Biochemist: How does a binder grip a surface where arginines and carboxylates sit among leucines and aromatic rings? Burying the greasy parts risks stranding a charge. That is the problem at this largely helical site on a heme oxygenase from Hyphomicrobiales.

The target sequence is MTTSLRRFQLRERTAAAHAMVDAAIGDFTSLDNYRRYLTSLYRFRAPLEADLSADWSAVLGRWRPAAVADELRLDMIDLGVELPALERRGTPIGACDLLGTLYVLEGSSLGAQLLYKRARELGLSANYGARHLARQCARLKDWRAFLDILEADGQFDIEAATLASLSTFAAAASAFGARA

The starting nanobody is DVQLVESGGGLVQAGGSLRLSCAASGFTFDDYEMYWGRQAPGKGREWVSGITGSGKYSAYASSVKGRFTISRDNAKNTLYLQMNNLKPEDTALYYCVKEKYVFTLSGFYPSSYDYWGQGTQVTVSS

Structural biologist: The structures and binding effects are all computed, with none tested by experiment. Numbering runs sequentially along each chain, without an antibody scheme. Mutations are always in the binder, and each mutant is compared with its parent, the best design so far.

Biochemist: What does Y109H do in CDR3?

Structural biologist: Predicted binding hardly changes, so the parent stays. Tyrosine rests against the target's H18 and A19, whereas the smaller histidine only grazes H18 and D22. The tyrosine's packing seems to contribute little here.

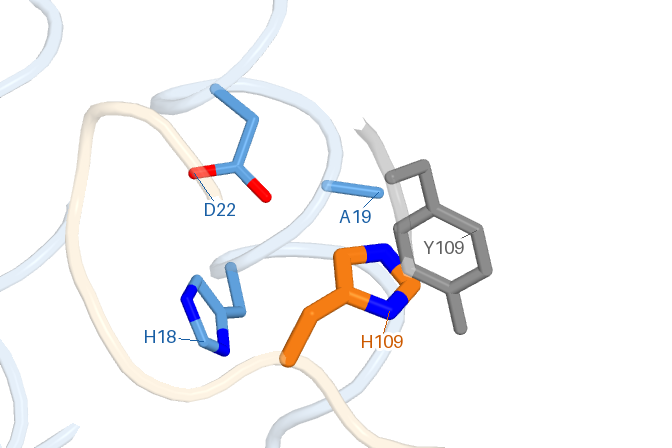
Y109H beside target H18, A19 and D22, with the old side chain gray, the new one orange and target residues blue. Dashes in these pictures mark polar contacts in a single prediction; the text follows the consensus of the predictions, so the two can differ.

Biochemist: And Y35H+S112T, in CDR1 and CDR3?

Structural biologist: That is expected to hurt badly. Y35 lies against target F8, S112 has no steady partner, and the mutant has no reliable docked arrangement. Losing aromatic surface at 35 could be responsible, but the mutations aren't separated.

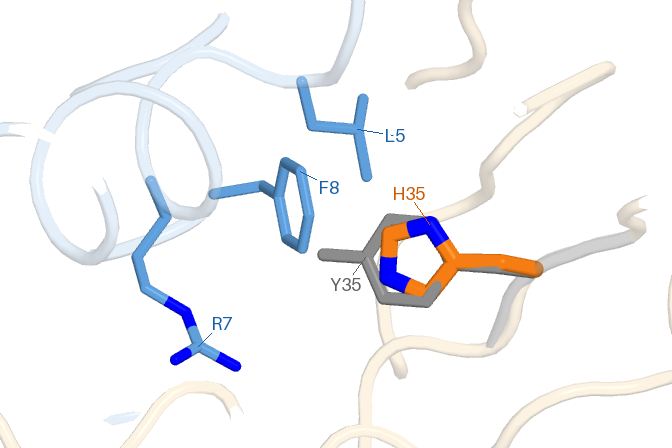
Y35H near target L5, R7 and F8.

Biochemist: What about Y109F?

Structural biologist: It is a better predicted binder and becomes the parent. The pose shifts: the ring keeps target H18, leaves A19 and settles among V21, I25, V104, S108 and F169, while its backbone hydrogen-bonds to H18. Binder Y101 gains a hydrogen bond to target W143, and binder F103 meets target G111. Binder F108 replaces L105 against target I25. Phenylalanine probably suits this mostly nonpolar pocket because, unlike tyrosine or histidine, it has no polar group to satisfy when buried.

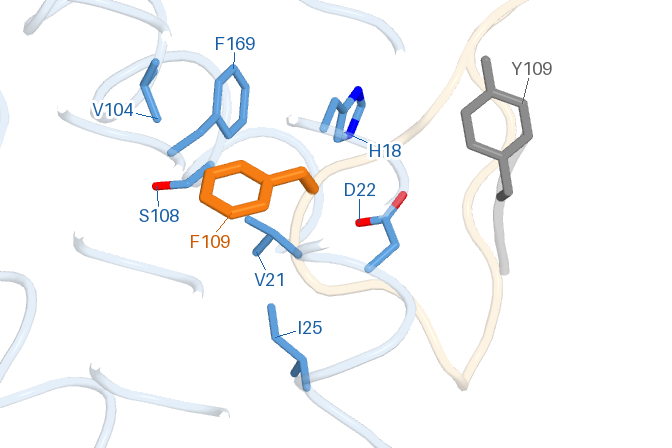
Y109F with target H18, V21, I25, V104, S108 and F169.

Biochemist: Staying in CDR3, Y101K+T104S?

Structural biologist: The prediction is about level, and the parent is kept. Y101 hydrogen-bonds to target R7 and W143 and touches L110; lysine gives those up and puts a positive charge near R7. Position 104 loses a faint contact with target L114. Binder E33 gains a salt bridge to R7, which may compensate.

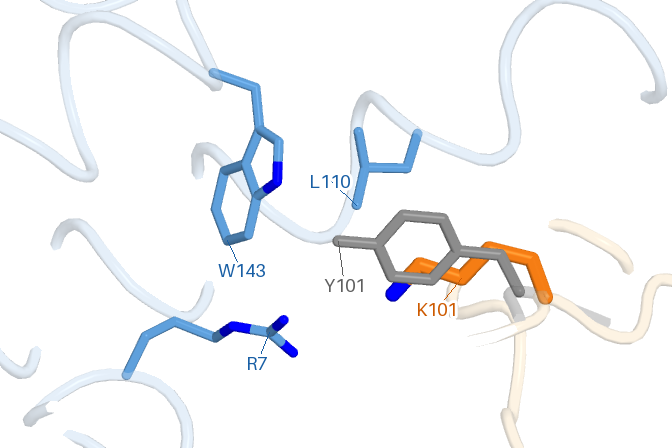
Y101K with target R7, L110 and W143.

Biochemist: How does S54G+S106F fare?

Structural biologist: It is a far poorer predicted binder. In CDR2, S54 loses its hydrogen bond to target D148, as does neighbouring T52, and the glycine merely brushes target R144. In CDR3, position 106 trades light contact with target D22 and G26 for packing against I25. Leaving D148 without those hydroxyls looks costly, though the bulky phenylalanine could also be at fault.

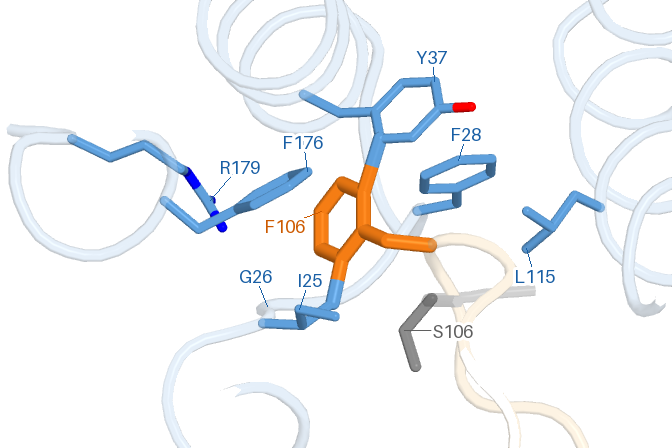
S106F with target residues including I25, G26 and L115.

Biochemist: And S54Y+E99W?

Structural biologist: Expect it to hurt greatly. In the parent, S54 bonds to target D148, and E99 in CDR3 forms salt bridges with target R7 and R11. The mutant can't be placed with confidence. Large rings seem poor substitutes for these compact polar groups, but I can't divide the blame.

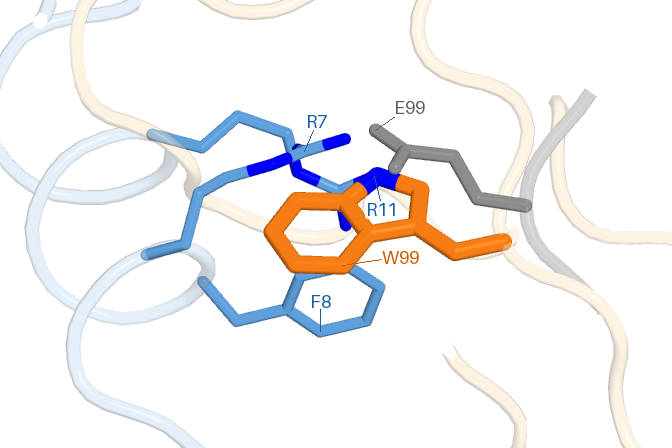
E99W near target R7, F8 and R11.

Biochemist: E33 in CDR1 sits near the target's E151, a like charge. What does E33I do?

Structural biologist: It makes a much poorer predicted binder. Isoleucine removes that repulsion, keeps target L5 and L147, and adds R7 and F8. Binder Y101 gains packing on target W143, although Y35 loses L5. These contacts don't explain so large a drop. Glutamate's charge may matter, since it pairs with R7 in some related models.

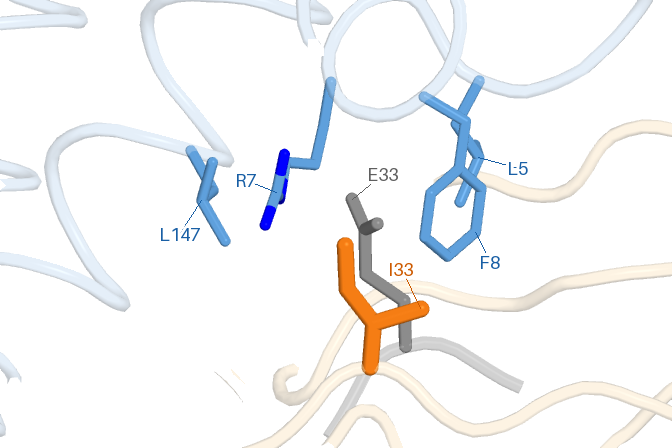
E33I among target L5, R7, F8 and L147.

Biochemist: What happens with Y35V?

Structural biologist: This is expected to hurt severely. Tyrosine spans target L5 and F8, while valine reaches only F8. With just one mutation involved, I infer that the position needs the ring's reach as well as nonpolar character.

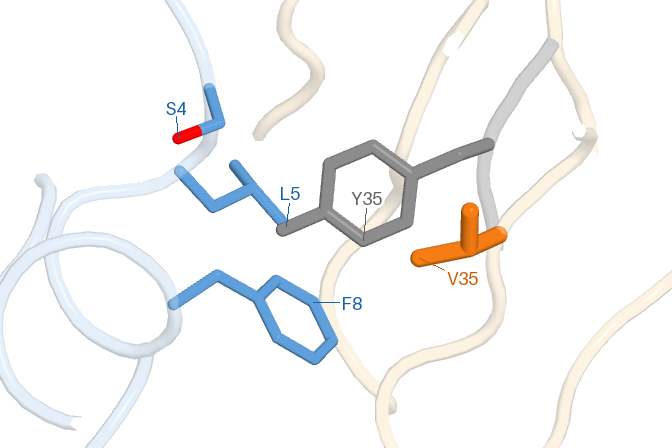
Y35V with target S4, L5 and F8.

Biochemist: And G107L in CDR3?

Structural biologist: Predicted binding falls steeply. The binder's glycine only skims target L115, and leucine leaves no dependable pose. The loop may need glycine's backbone freedom, or there may be no room for a side chain.

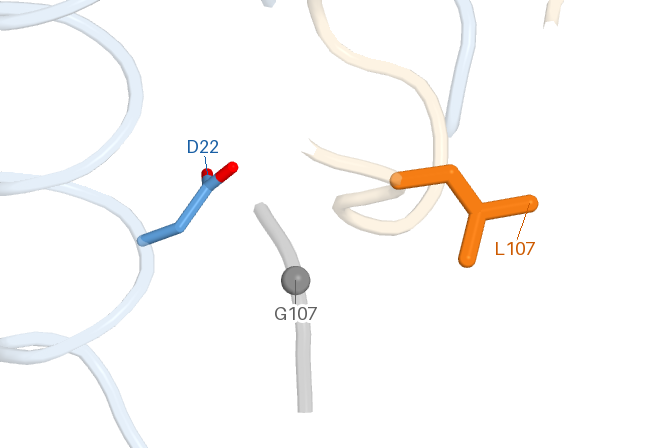
G107L near target D22.

Biochemist: What of Y57E in CDR2?

Structural biologist: The mutant is a far poorer predicted binder. Tyrosine lies across target D148, E151 and A152, and with glutamate the docking becomes uncertain. Replacing a broad neutral ring with a carboxylate beside acidic residues probably adds repulsion while removing packing.

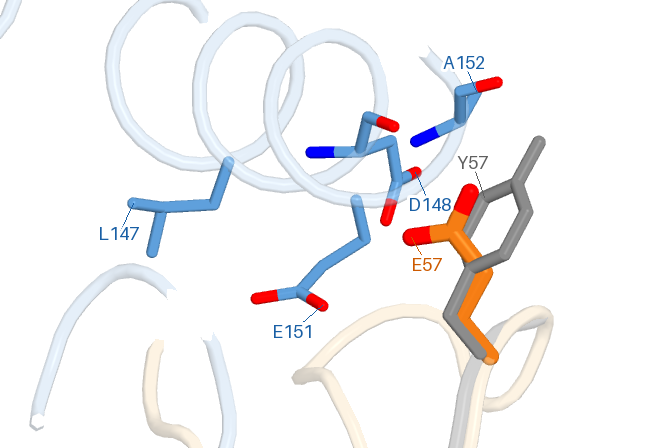
Y57E near target L147, D148, E151 and A152.

Biochemist: And T52G, in the same loop?

Structural biologist: That should hurt considerably, according to the prediction. Threonine hydrogen-bonds to target D148 and nestles against L5 and E151; glycine holds none of them steadily. Binder Y35 also loses L5, and a new salt bridge from E33 to target R7 doesn't make up the difference. Threonine seems useful for offering a hydroxyl and a methyl together.

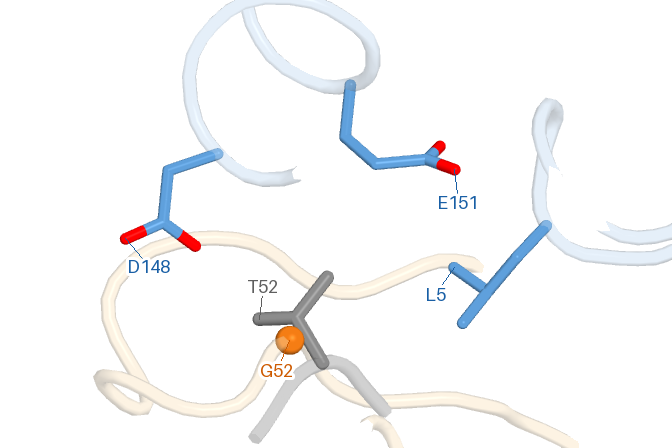
T52G with target L5, D148 and E151.

Biochemist: How about Y35W+E99R?

Structural biologist: It comes out a much poorer predicted binder. Y35 covers target L5 and F8 and E99 pairs with R7 and R11, but the mutant has no credible pose. Arginine facing arginines is a plausible cause, so this says little about tryptophan alone.

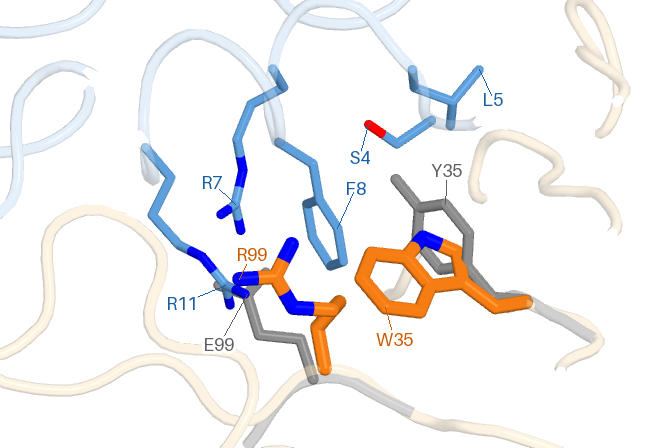
Y35W+E99R near target L5, R7, F8 and R11.

Biochemist: And T52G+S58W, both in CDR2?

Structural biologist: The pair is expected to hurt a great deal. T52's hold on target L5, D148 and E151 is removed, S58 only grazes L5 to begin with, and the resulting placement is unreliable. T52G is already damaging in the models, so the tryptophan's own effect is unclear.

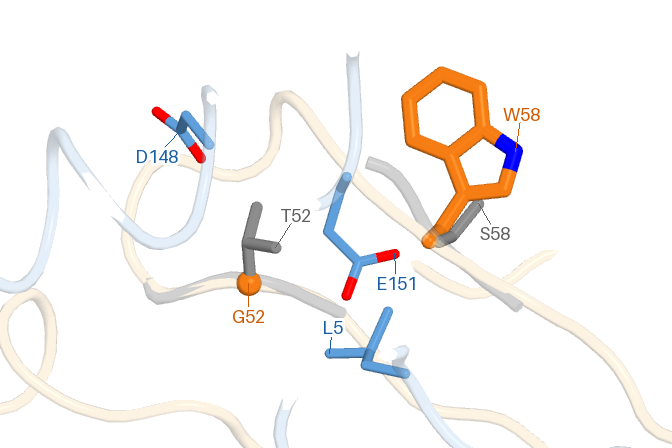
T52G+S58W near target L5, D148 and E151.

Biochemist: What does G50Y do?

Structural biologist: Predicted binding is far poorer. This CDR2 glycine lies just within reach of target L5, and tyrosine yields no trustworthy pose. The ring may take up space that L5 needs.

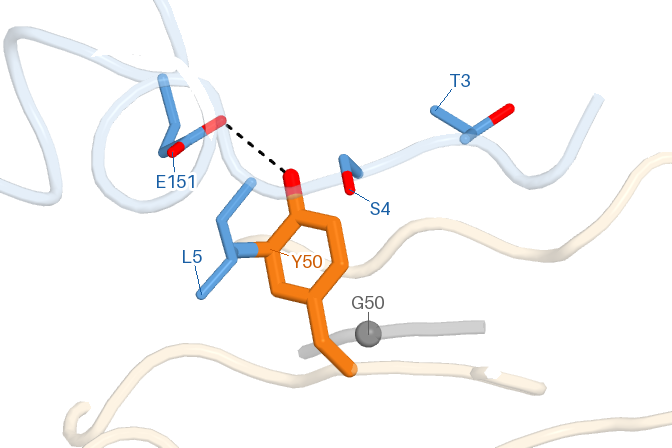
G50Y near target T3, S4, L5 and E151.

Biochemist: And L105P+S111K in CDR3?

Structural biologist: This is expected to help, and it becomes the parent. Leucine leans on target R118; proline instead meets D27, with a backbone hydrogen bond to R118. Serine at 111 hardly reaches target H18, whereas lysine lies along A19 and D22 and forms a salt bridge with D22. Binder T104 and S106 gain hydrogen bonds to D22 too, and F109 reaches target W143, although binder P110 loses its backbone bond to H18. Proline may stiffen the loop while lysine complements the acid, but the credit belongs to the pair.

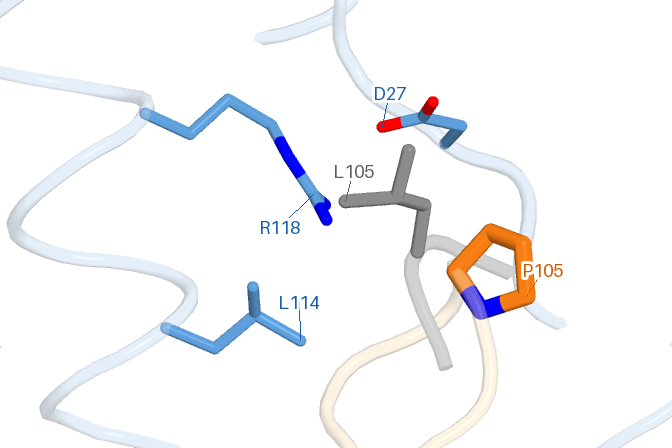
L105P with target D27, L114 and R118.

Biochemist: What does K111P do to that?

Structural biologist: It is predicted to make little difference, so the lysine stays. Proline gives up the salt bridge and packing, only brushing target H18 and D22. Binder F109 loses target W143, while Y101 gains a hydrogen bond to R7. The lysine's salt bridge therefore seems dispensable.

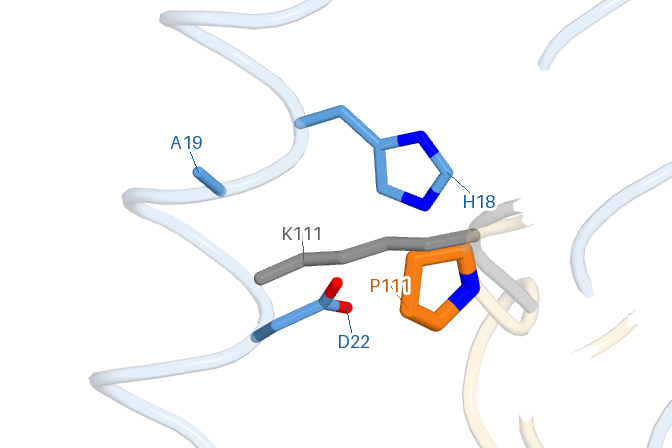
K111P with target H18, A19 and D22.

Biochemist: Which design is best overall?

Structural biologist: The one carrying L105P+Y109F+S111K. It is a far better predicted binder than the start, with a confidently modelled interface.

Its sequence is DVQLVESGGGLVQAGGSLRLSCAASGFTFDDYEMYWGRQAPGKGREWVSGITGSGKYSAYASSVKGRFTISRDNAKNTLYLQMNNLKPEDTALYYCVKEKYVFTPSGFFPKSYDYWGQGTQVTVSS

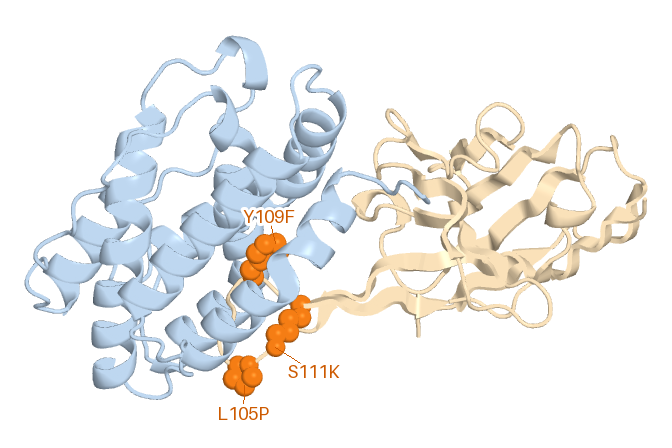
The final complex, with the target pale blue, the binder pale orange and side chains that differ from the start as orange spheres.

Biochemist: So what does this target want from a binder?

Structural biologist: The predictions favor nonpolar rings in CDR3, with F109 against target H18, V104, W143 and F169, and F108 against V21, I25 and F44. They favor P105 with K111, though 111 also tolerates proline, in a loop whose T104 and S106 hydroxyls meet target D22.

Elsewhere they favor keeping Y35 over target L5 and F8, E33 beside it, and Y57 across the acidic patch, with the small hydroxyls of T52 and S54 serving target D148. Binder acids face the target's arginines: E99 at R7 and R11, D114 at R11 and D30 at R144, although D30 and D114 are never varied. The changes to avoid, on these predictions, are bulk at the binder's G50 and G107, trimming Y35 or T52, an acid at 57 and isoleucine at 33. Replacing S54 or E99 also looks risky, though that evidence comes only from double mutants.